The target is F420-non-reducing hydrogenase iron-sulfur subunit D from unclassified Methanomassiliicoccales.

Target sequence: MIVCYCCSRSGMPAALSALEGGGLDDVVLREVPCAGAVEQWDVLRSFRQGAEGVLIVGCLLENCAHHYGSEVAARRSVVLERTVMEVGLAQGRVAMVHLAEHQASRFRKAVEDMRASIREGGQA

Starting nanobody, numbered sequentially along the chain: QVQLVESGGGLVQPGGRLRLSCAASGFTSSNYIMQWYRQSPGTERELVAAILVSIGPKDYGDSVKGRFTISRDNAKTTVYLEMNSLKPEDTATYYCSAFRGLRNYWGRGTQVTVSS

Computed backbone of the complex, before any changes:
């Protein structure tokens, strides 16, 4: 199960378009006003509830309506990955992707990369 | 085996104070989340408080902010919930819960009753 926190402007449209293509039954979408609104406790709760990986899906840095939202989320993603490791999870269980609203293929790529990280980090 | 043992529950008057303890054993390190949940009859379990045991960050449910404090001992094997300004609506079974490595662990619970 991969939980995707998708911003309303870019992440949700791209993710919904990707879901129409099928093959993403392991994906759960959670809409957020911006990627910067995702906090460490939201991510940790997702893992407690059955997530094996968490994607944070924000807008392109130069196209963000809140110029700080995607940059804040990117820095927070590094801190979140350290925190996730502090609860015994492997590296790569939290990741950030930046995309435009029409980039469904980029969303699919991010999911595939997360699937690979889950497979590789599941048993070390 | 991981074991979580709650203690410190009881009967207290409104406005009173209690301290709950959760003793964790069977973990090889302090790399886990410890949480307090509570449940009243006919309701779903409610998050009360959480702590990243190794590094210390804390989170609280809205209904207990400013009244309850989560903490840990120096050895990081016991987590506490200090409950102040207790109200009748705080009456519930309180569970400690741990999360590590995609696994959830639960204690058996301790009863807290706030009544005149």
């Amino acid at each position: 199960m991969i939980v995707c926190y998708c911003c309303s402007r870019s992440g949700m449209p791209a993710a919904l378009s990707a879901l129409e293509g099928g093959g993403l039954d392991d994906v759960v979408l959670r809409e957020v006003p911006c990627a910067g609104a995702v906090e460490q406790w939201d991510v940790l709760r997702s893992f407690r509830q059955g997530a094996e990986g968490v994607l944070i899906v924000g807008c392109l840095l130069e196209n963000c309506a809140h110029h700080y939202g995607s940059e804040v989320a990117a820095r927070r993603s590094v801190v979140l990955e350290r925190t996730v490791m502090e609860v015994g999870l492997a590296q790569g269980r939290v990741a950030m992707v930046h995309l435009a609203e029409h980039q469904a293929s980029r969303f699919r790529k991010a999911v595939e990369d997360m699937r690979a990280s889950i497979r590789e980090g599941g048993q070390a | 085996q991981v074991q979580l043992v709650e203690s410190g529950g009881g009967l207290v008057q409104p406005g009173g104070r209690l301290r709950l303890s959760c003793a964790a054993s069977g973990f090889t390190s302090s790399n886990y989340i410890m949480q307090w949940y509570r449940q009243s009859p006919g309701t779903e379990r409610e998050l009360v408080a959480a702590i990243l045991v190794s590094i210390g960050p804390k989170d609280y449910g809205d209904s207990v902010k400013g009244r309850f404090t989560i903490s840990r001992d120096n050895a990081k094997t016991t987590v506490y919930l200090e409950m102040n300004s207790l109200k009748p609506e705080d009456t519930a079974t309180y569970y400690c819960s741990a999360f590590r490595g995609l696994r959830n662990y639960w204690g058996r619970g301790t009863q807290v009753t706030v009544s005149s």

All structures and outcomes described here are computational predictions, assessed at the binding interface, and none has been measured.

The first candidate carries F99V in CDR3, where the binder's phenylalanine lies against target F47 and R48. According to the prediction, this variant binds far worse than the starting design, which remains the template for further substitutions. The variant cannot be placed reliably on the target. Valine is probably too short to cover the surface that the ring occupies.

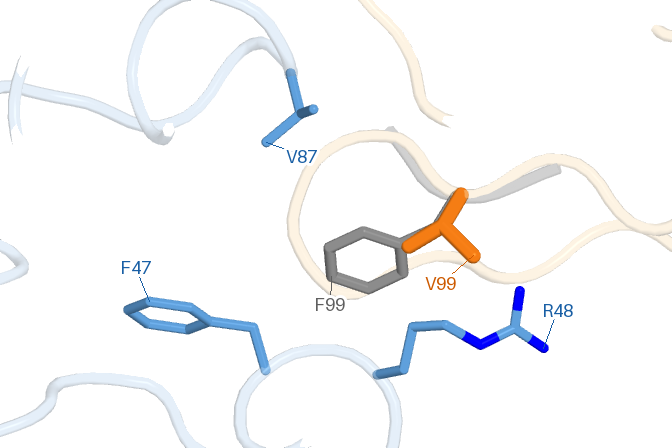
F99V laid onto the template's pose near target F47, R48 and V87, with the old side chain gray, the new one orange and target residues blue. Each close-up shows one of several predicted models, with close polar atoms joined by dashes; the description keeps to bonds found in a majority of the models.

N31Y+I55S changes a CDR1 residue and a CDR2 residue that both rest against target E86. With this pair applied, binding is predicted to improve, and the candidate becomes the template. Binder Y31 still packs against E86, while S55 forms a hydrogen bond to it. A hydroxyl plausibly suits the carboxylate better than isoleucine does, although either substitution could account for the gain.

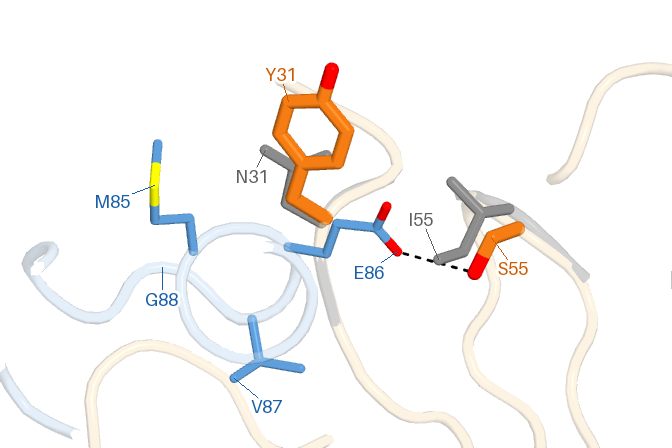
N31Y+I55S beside target M85, E86, V87 and G88.

Y31W+I51Y enlarges the CDR1 ring next to target E86 and replaces a CDR2 isoleucine that only grazes target W41. This double aromatic substitution is computed to weaken binding severely. No dependable pose emerges. The added bulk may crowd the interface or distort CDR2, but the two effects cannot be separated.

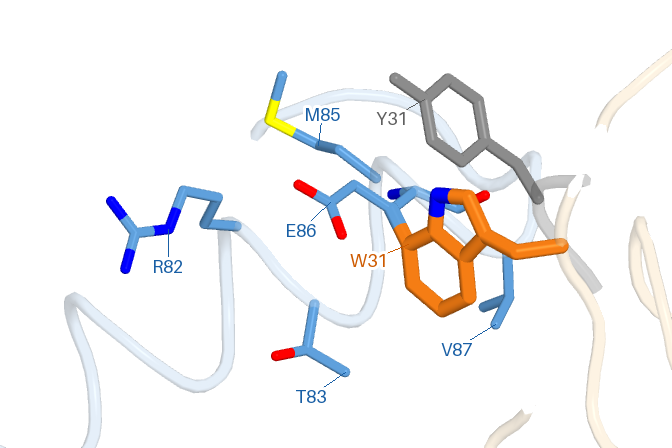
Y31W with target R82, T83, M85, E86 and V87.

F99L puts leucine in place of the CDR3 ring that covers target F47 and R48. The prediction has this variant binding worse than the template. L99 reaches the same residues and binder D59 gains a salt bridge to R48, but binder S54 loses its hydrogen bond to target E86. Leucine seems to be an incomplete substitute for a flat ring, which can pack broadly against both aromatic and arginine side chains.

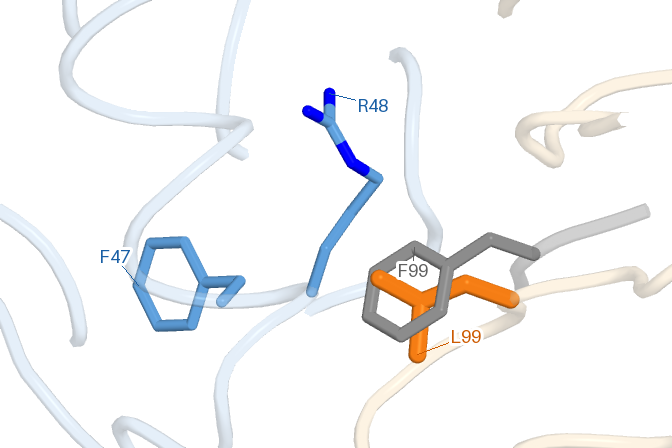
F99L next to target F47 and R48.

In I33T+R100L, the CDR1 isoleucine being replaced contacts target W41, L44 and V87, and the CDR3 arginine lies against target G88. If both substitutions are made, binding is expected to drop sharply. The model finds no convincing arrangement of the complex. A small polar threonine may be a poor match for that hydrophobic patch, though removing the arginine could also contribute.

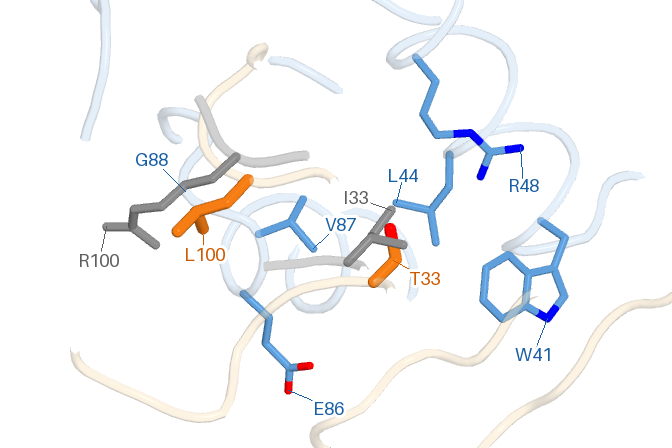
I33T+R100L among target W41, L44, R48, E86, V87 and G88.

F99I places isoleucine at the CDR3 position that contacts target F47 and R48. This aliphatic substitution greatly weakens predicted binding and leaves the pose uncertain. Isoleucine and valine both branch at the beta carbon, and both fare worse than leucine. Since isoleucine and leucine are the same size, shape appears to matter here along with the loss of the ring.

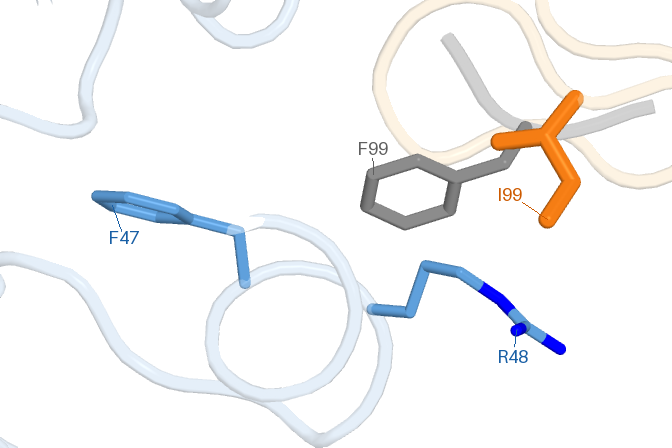
F99I beside target F47 and R48.

K58F alters a CDR2 lysine whose backbone forms a hydrogen bond to target W41. As modelled, the variant binds far worse than the template. It has no reliable pose, and the original backbone contact does not explain why the side chain should matter. One possibility is that a rigid ring disturbs the local conformation of CDR2.

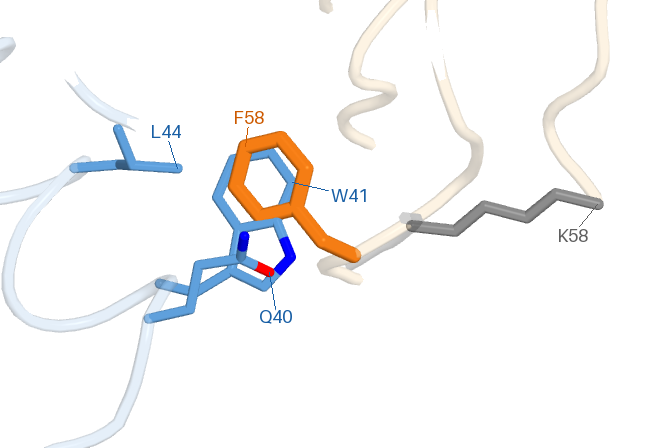
K58F laid onto the template's pose, with target Q40, W41 and L44.

Y31R+K58M replaces the tyrosine against target E86 and the same lysine, with its backbone bond to target W41. With these substitutions, predicted binding stays about level, and the template is kept. R31 packs against E86, and M58 retains the backbone bond. Binder S54 and S55 gain contacts with E86, while binder Y32 loses its backbone bond to E86 and binder L102 leaves target F47. These shifts may cancel out. Position 58 apparently can do without its charge, at least in this pairing.

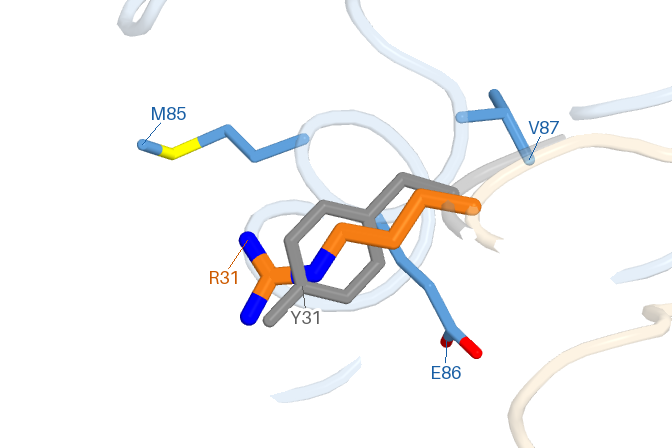
Y31R near target M85, E86 and V87.

Y31G+I51E removes the CDR1 side chain lying on target E86 and puts an acid at the CDR2 position that brushes target W41. This pair is predicted to weaken binding. G31 makes only marginal contact with target E86 and V87, and E51 has no persistent partner. Binder Y32 and S55 lose their hydrogen bonds to E86, and new contacts from binder R100 and N104 do not compensate. Glycine may loosen CDR1, but the glutamate could be responsible as well.

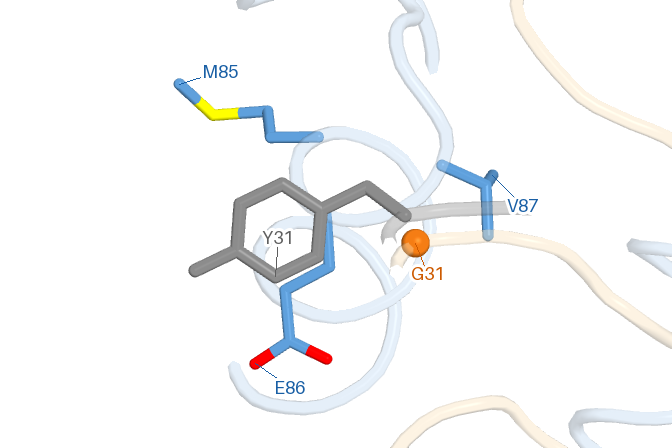
Y31G alongside target M85, E86 and V87.

L52F+L102F exchanges two leucines for phenylalanines, one in CDR2 against target L44 and E86, the other in CDR3 against target F47 and L89. According to the prediction, the variant binds about as well as the template, which stays in place. F52 reaches target Q40, W41, L44, T83 and V87, and F102 adds target E52 and R93 to the leucine's partners. Binder S97 and N104 gain hydrogen bonds to target R48. These gains may be offset by the loss of the hydrogen bond from binder S54 to target E86 and the salt bridge from binder D59 to target R45.

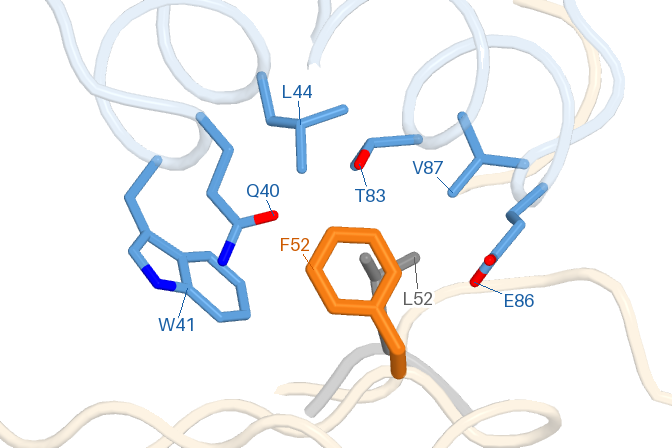
L52F among target Q40, W41, L44, T83, E86 and V87.

R100M+L102Q changes CDR3 where the arginine contacts target G88 and the leucine contacts target F47 and L89. If the pair is applied, binding is expected to go down. M100 only skims target V87. Q102 keeps L89 and forms a hydrogen bond to the backbone of target A51, but gives up F47. The new bond probably does not repay the packing lost at one or both positions.

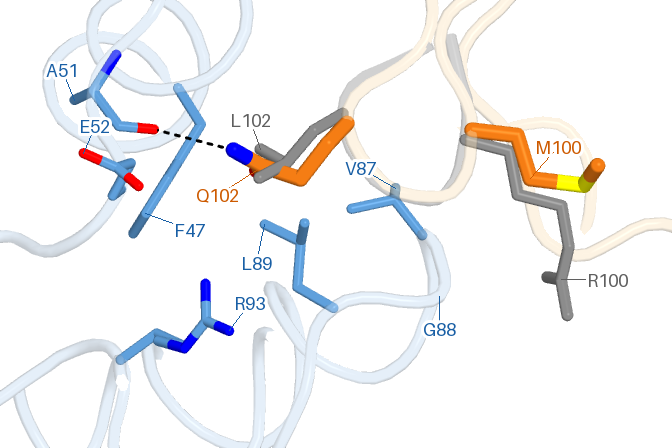
R100M+L102Q with target F47, A51, E52, V87, G88, L89 and R93.

L52F is next made alone, replacing the CDR2 leucine that meets target L44 and E86. This single substitution weakens binding in the model. F52 contacts target Q40, W41 and L44, and the bonds from binder S54 to target E86 and from binder D59 to target R45 disappear again. The larger ring likely displaces its CDR2 neighbors. Comparison with L52F+L102F suggests that L102F compensates in that pair, although it is untested alone.

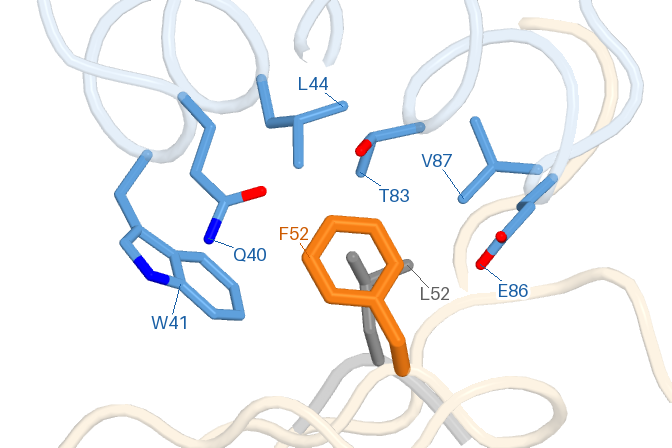
L52F on its own, with target Q40, W41, L44, T83, E86 and V87.

Y32P affects a CDR1 residue whose backbone is hydrogen bonded to the backbone of target E86. The variant is predicted to bind worse than the template. P32 lacks that bond and only lightly touches target V87. Binder Y31 and S55 also lose their contacts with E86, and binder L102 loses target F47. Proline has no amide hydrogen and restricts the backbone, so it probably reshapes the loop and shifts the binder's seating.

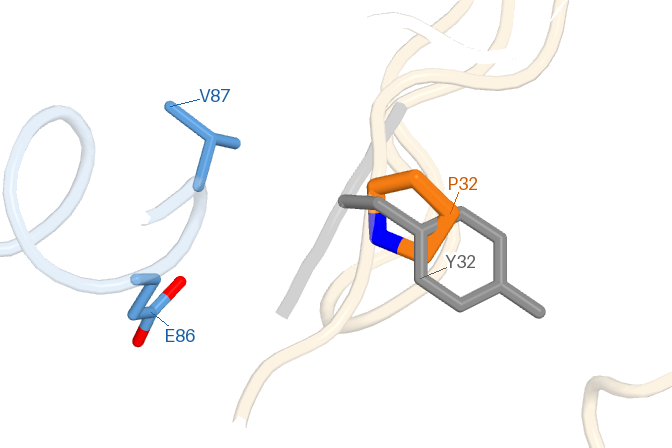
Y32P beside target E86 and V87.

S30N changes a CDR1 serine that has no consistent contact with the target. With this substitution, computed binding goes up, and the candidate becomes the template, retaining N31Y+I55S. N30 has no consistent contact either, so the contacts do not explain the gain. An indirect effect on the loop is possible.

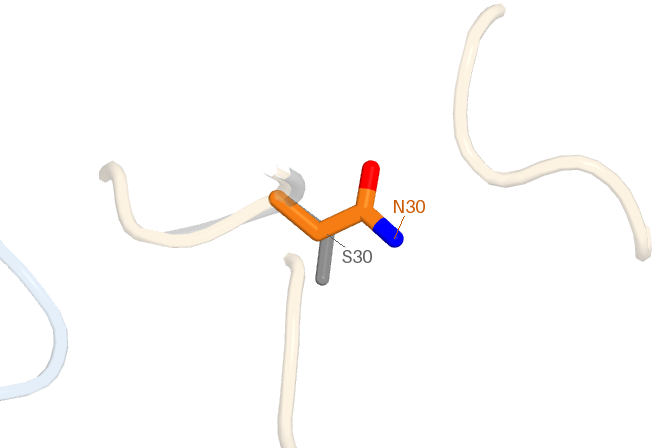
S30N, with no target residue close enough to be drawn.

I33L swaps in an isomer for the CDR1 isoleucine that contacts target W41, L44 and V87. This conservative substitution strengthens predicted binding and is carried into the template. L33 packs against L44 alone, while binder A50 loses its contact with W41 and binder S54 its hydrogen bond to target E86. The sparser contacts do not account for the improvement. Leucine may simply fit against L44 with less strain.

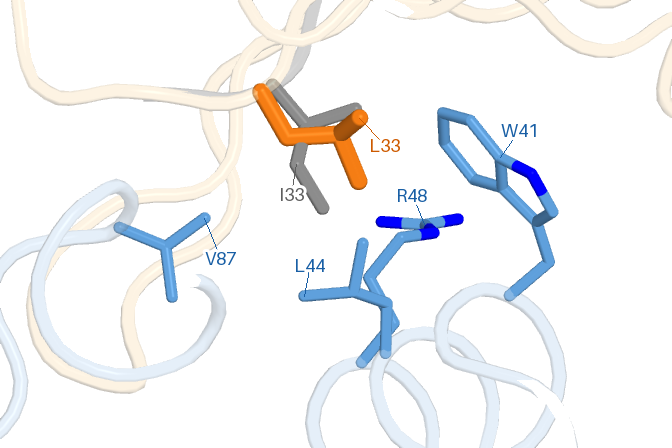
I33L among target W41, L44, R48 and V87.

S29T adds a methyl group to a CDR1 serine with no lasting target contact. By the prediction, this variant binds much as the template does, and it is not adopted. T29 also has no stable partner on the target, which is consistent with a small change outside the contact surface.

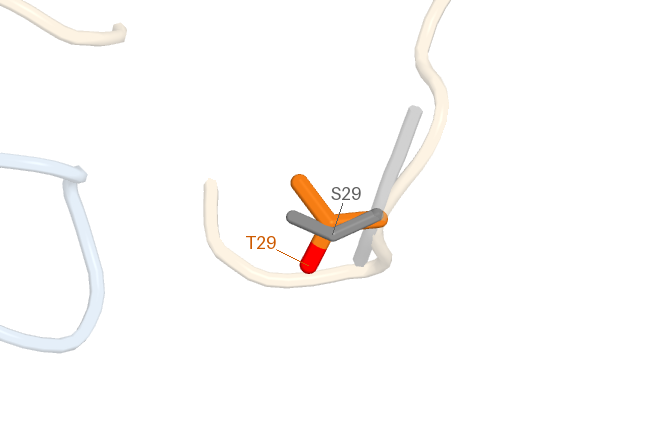
S29T, with no target residue within drawing distance.

Y32N+F99D replaces the CDR1 tyrosine whose backbone pairs with target E86 and the CDR3 phenylalanine that now contacts target F47, R48 and V87. If both are applied, binding is expected to fall steeply. No trustworthy pose results. Aspartate could in principle pair with R48, but the other substitutions at position 99 suggest that losing the ring is costly. A contribution from Y32N cannot be excluded.

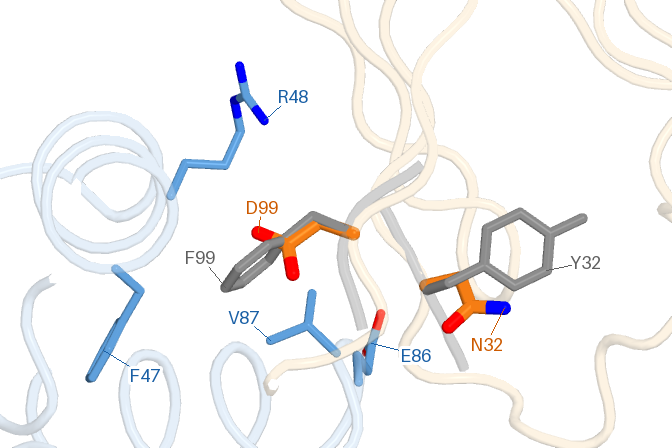
Y32N+F99D laid onto the template's pose, with target F47, R48, E86 and V87.

The best design carries S30N+N31Y+I33L+I55S. It is predicted to bind far better than the starting nanobody, and its interface is modelled with confidence.

Final sequence: QVQLVESGGGLVQPGGRLRLSCAASGFTSNYYLMQWYRQSPGTERELVAAILVSSGPKDYGDSVKGRFTISRDNAKTTVYLEMNSLKPEDTATYYCSAFRGLRNYWGRGTQVTVSS

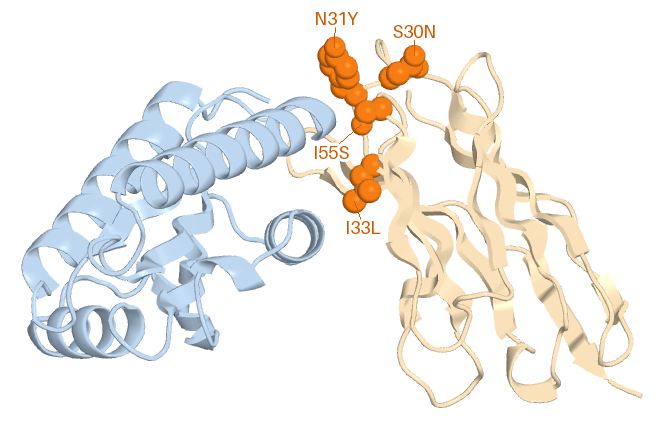
The whole final complex, with the target pale blue, the binder pale orange and the side chains that differ from the start as orange spheres.

The predictions favor a binder that covers the target's hydrophobic W41, L44, F47, V87 and L89 while offering hydrogen bonds to target R48 and E86. The clearest preference is for phenylalanine at binder position 99, against F47, R48 and V87, with binder Q35, Y37 and N104 hydrogen bonding to R48. Leucine is favored at positions 33 and 52, against target L44. Position 102, beside target L89, appears to suit a hydrophobic residue such as leucine or phenylalanine. Around target E86, the favored pair is tyrosine at 31 and serine at 55, and the backbones of binder Y32 and G101 bond to those of target E86 and V87. Asparagine at 30 helps without a steady contact.

The predictions disfavor aliphatic residues at binder position 99, especially beta-branched ones, as well as proline at 32, phenylalanine at 58 and phenylalanine introduced alone at 52. Polar residues at 33 or 102 and replacements of binder I51 or R100 also look unfavorable, although that evidence comes only from paired substitutions.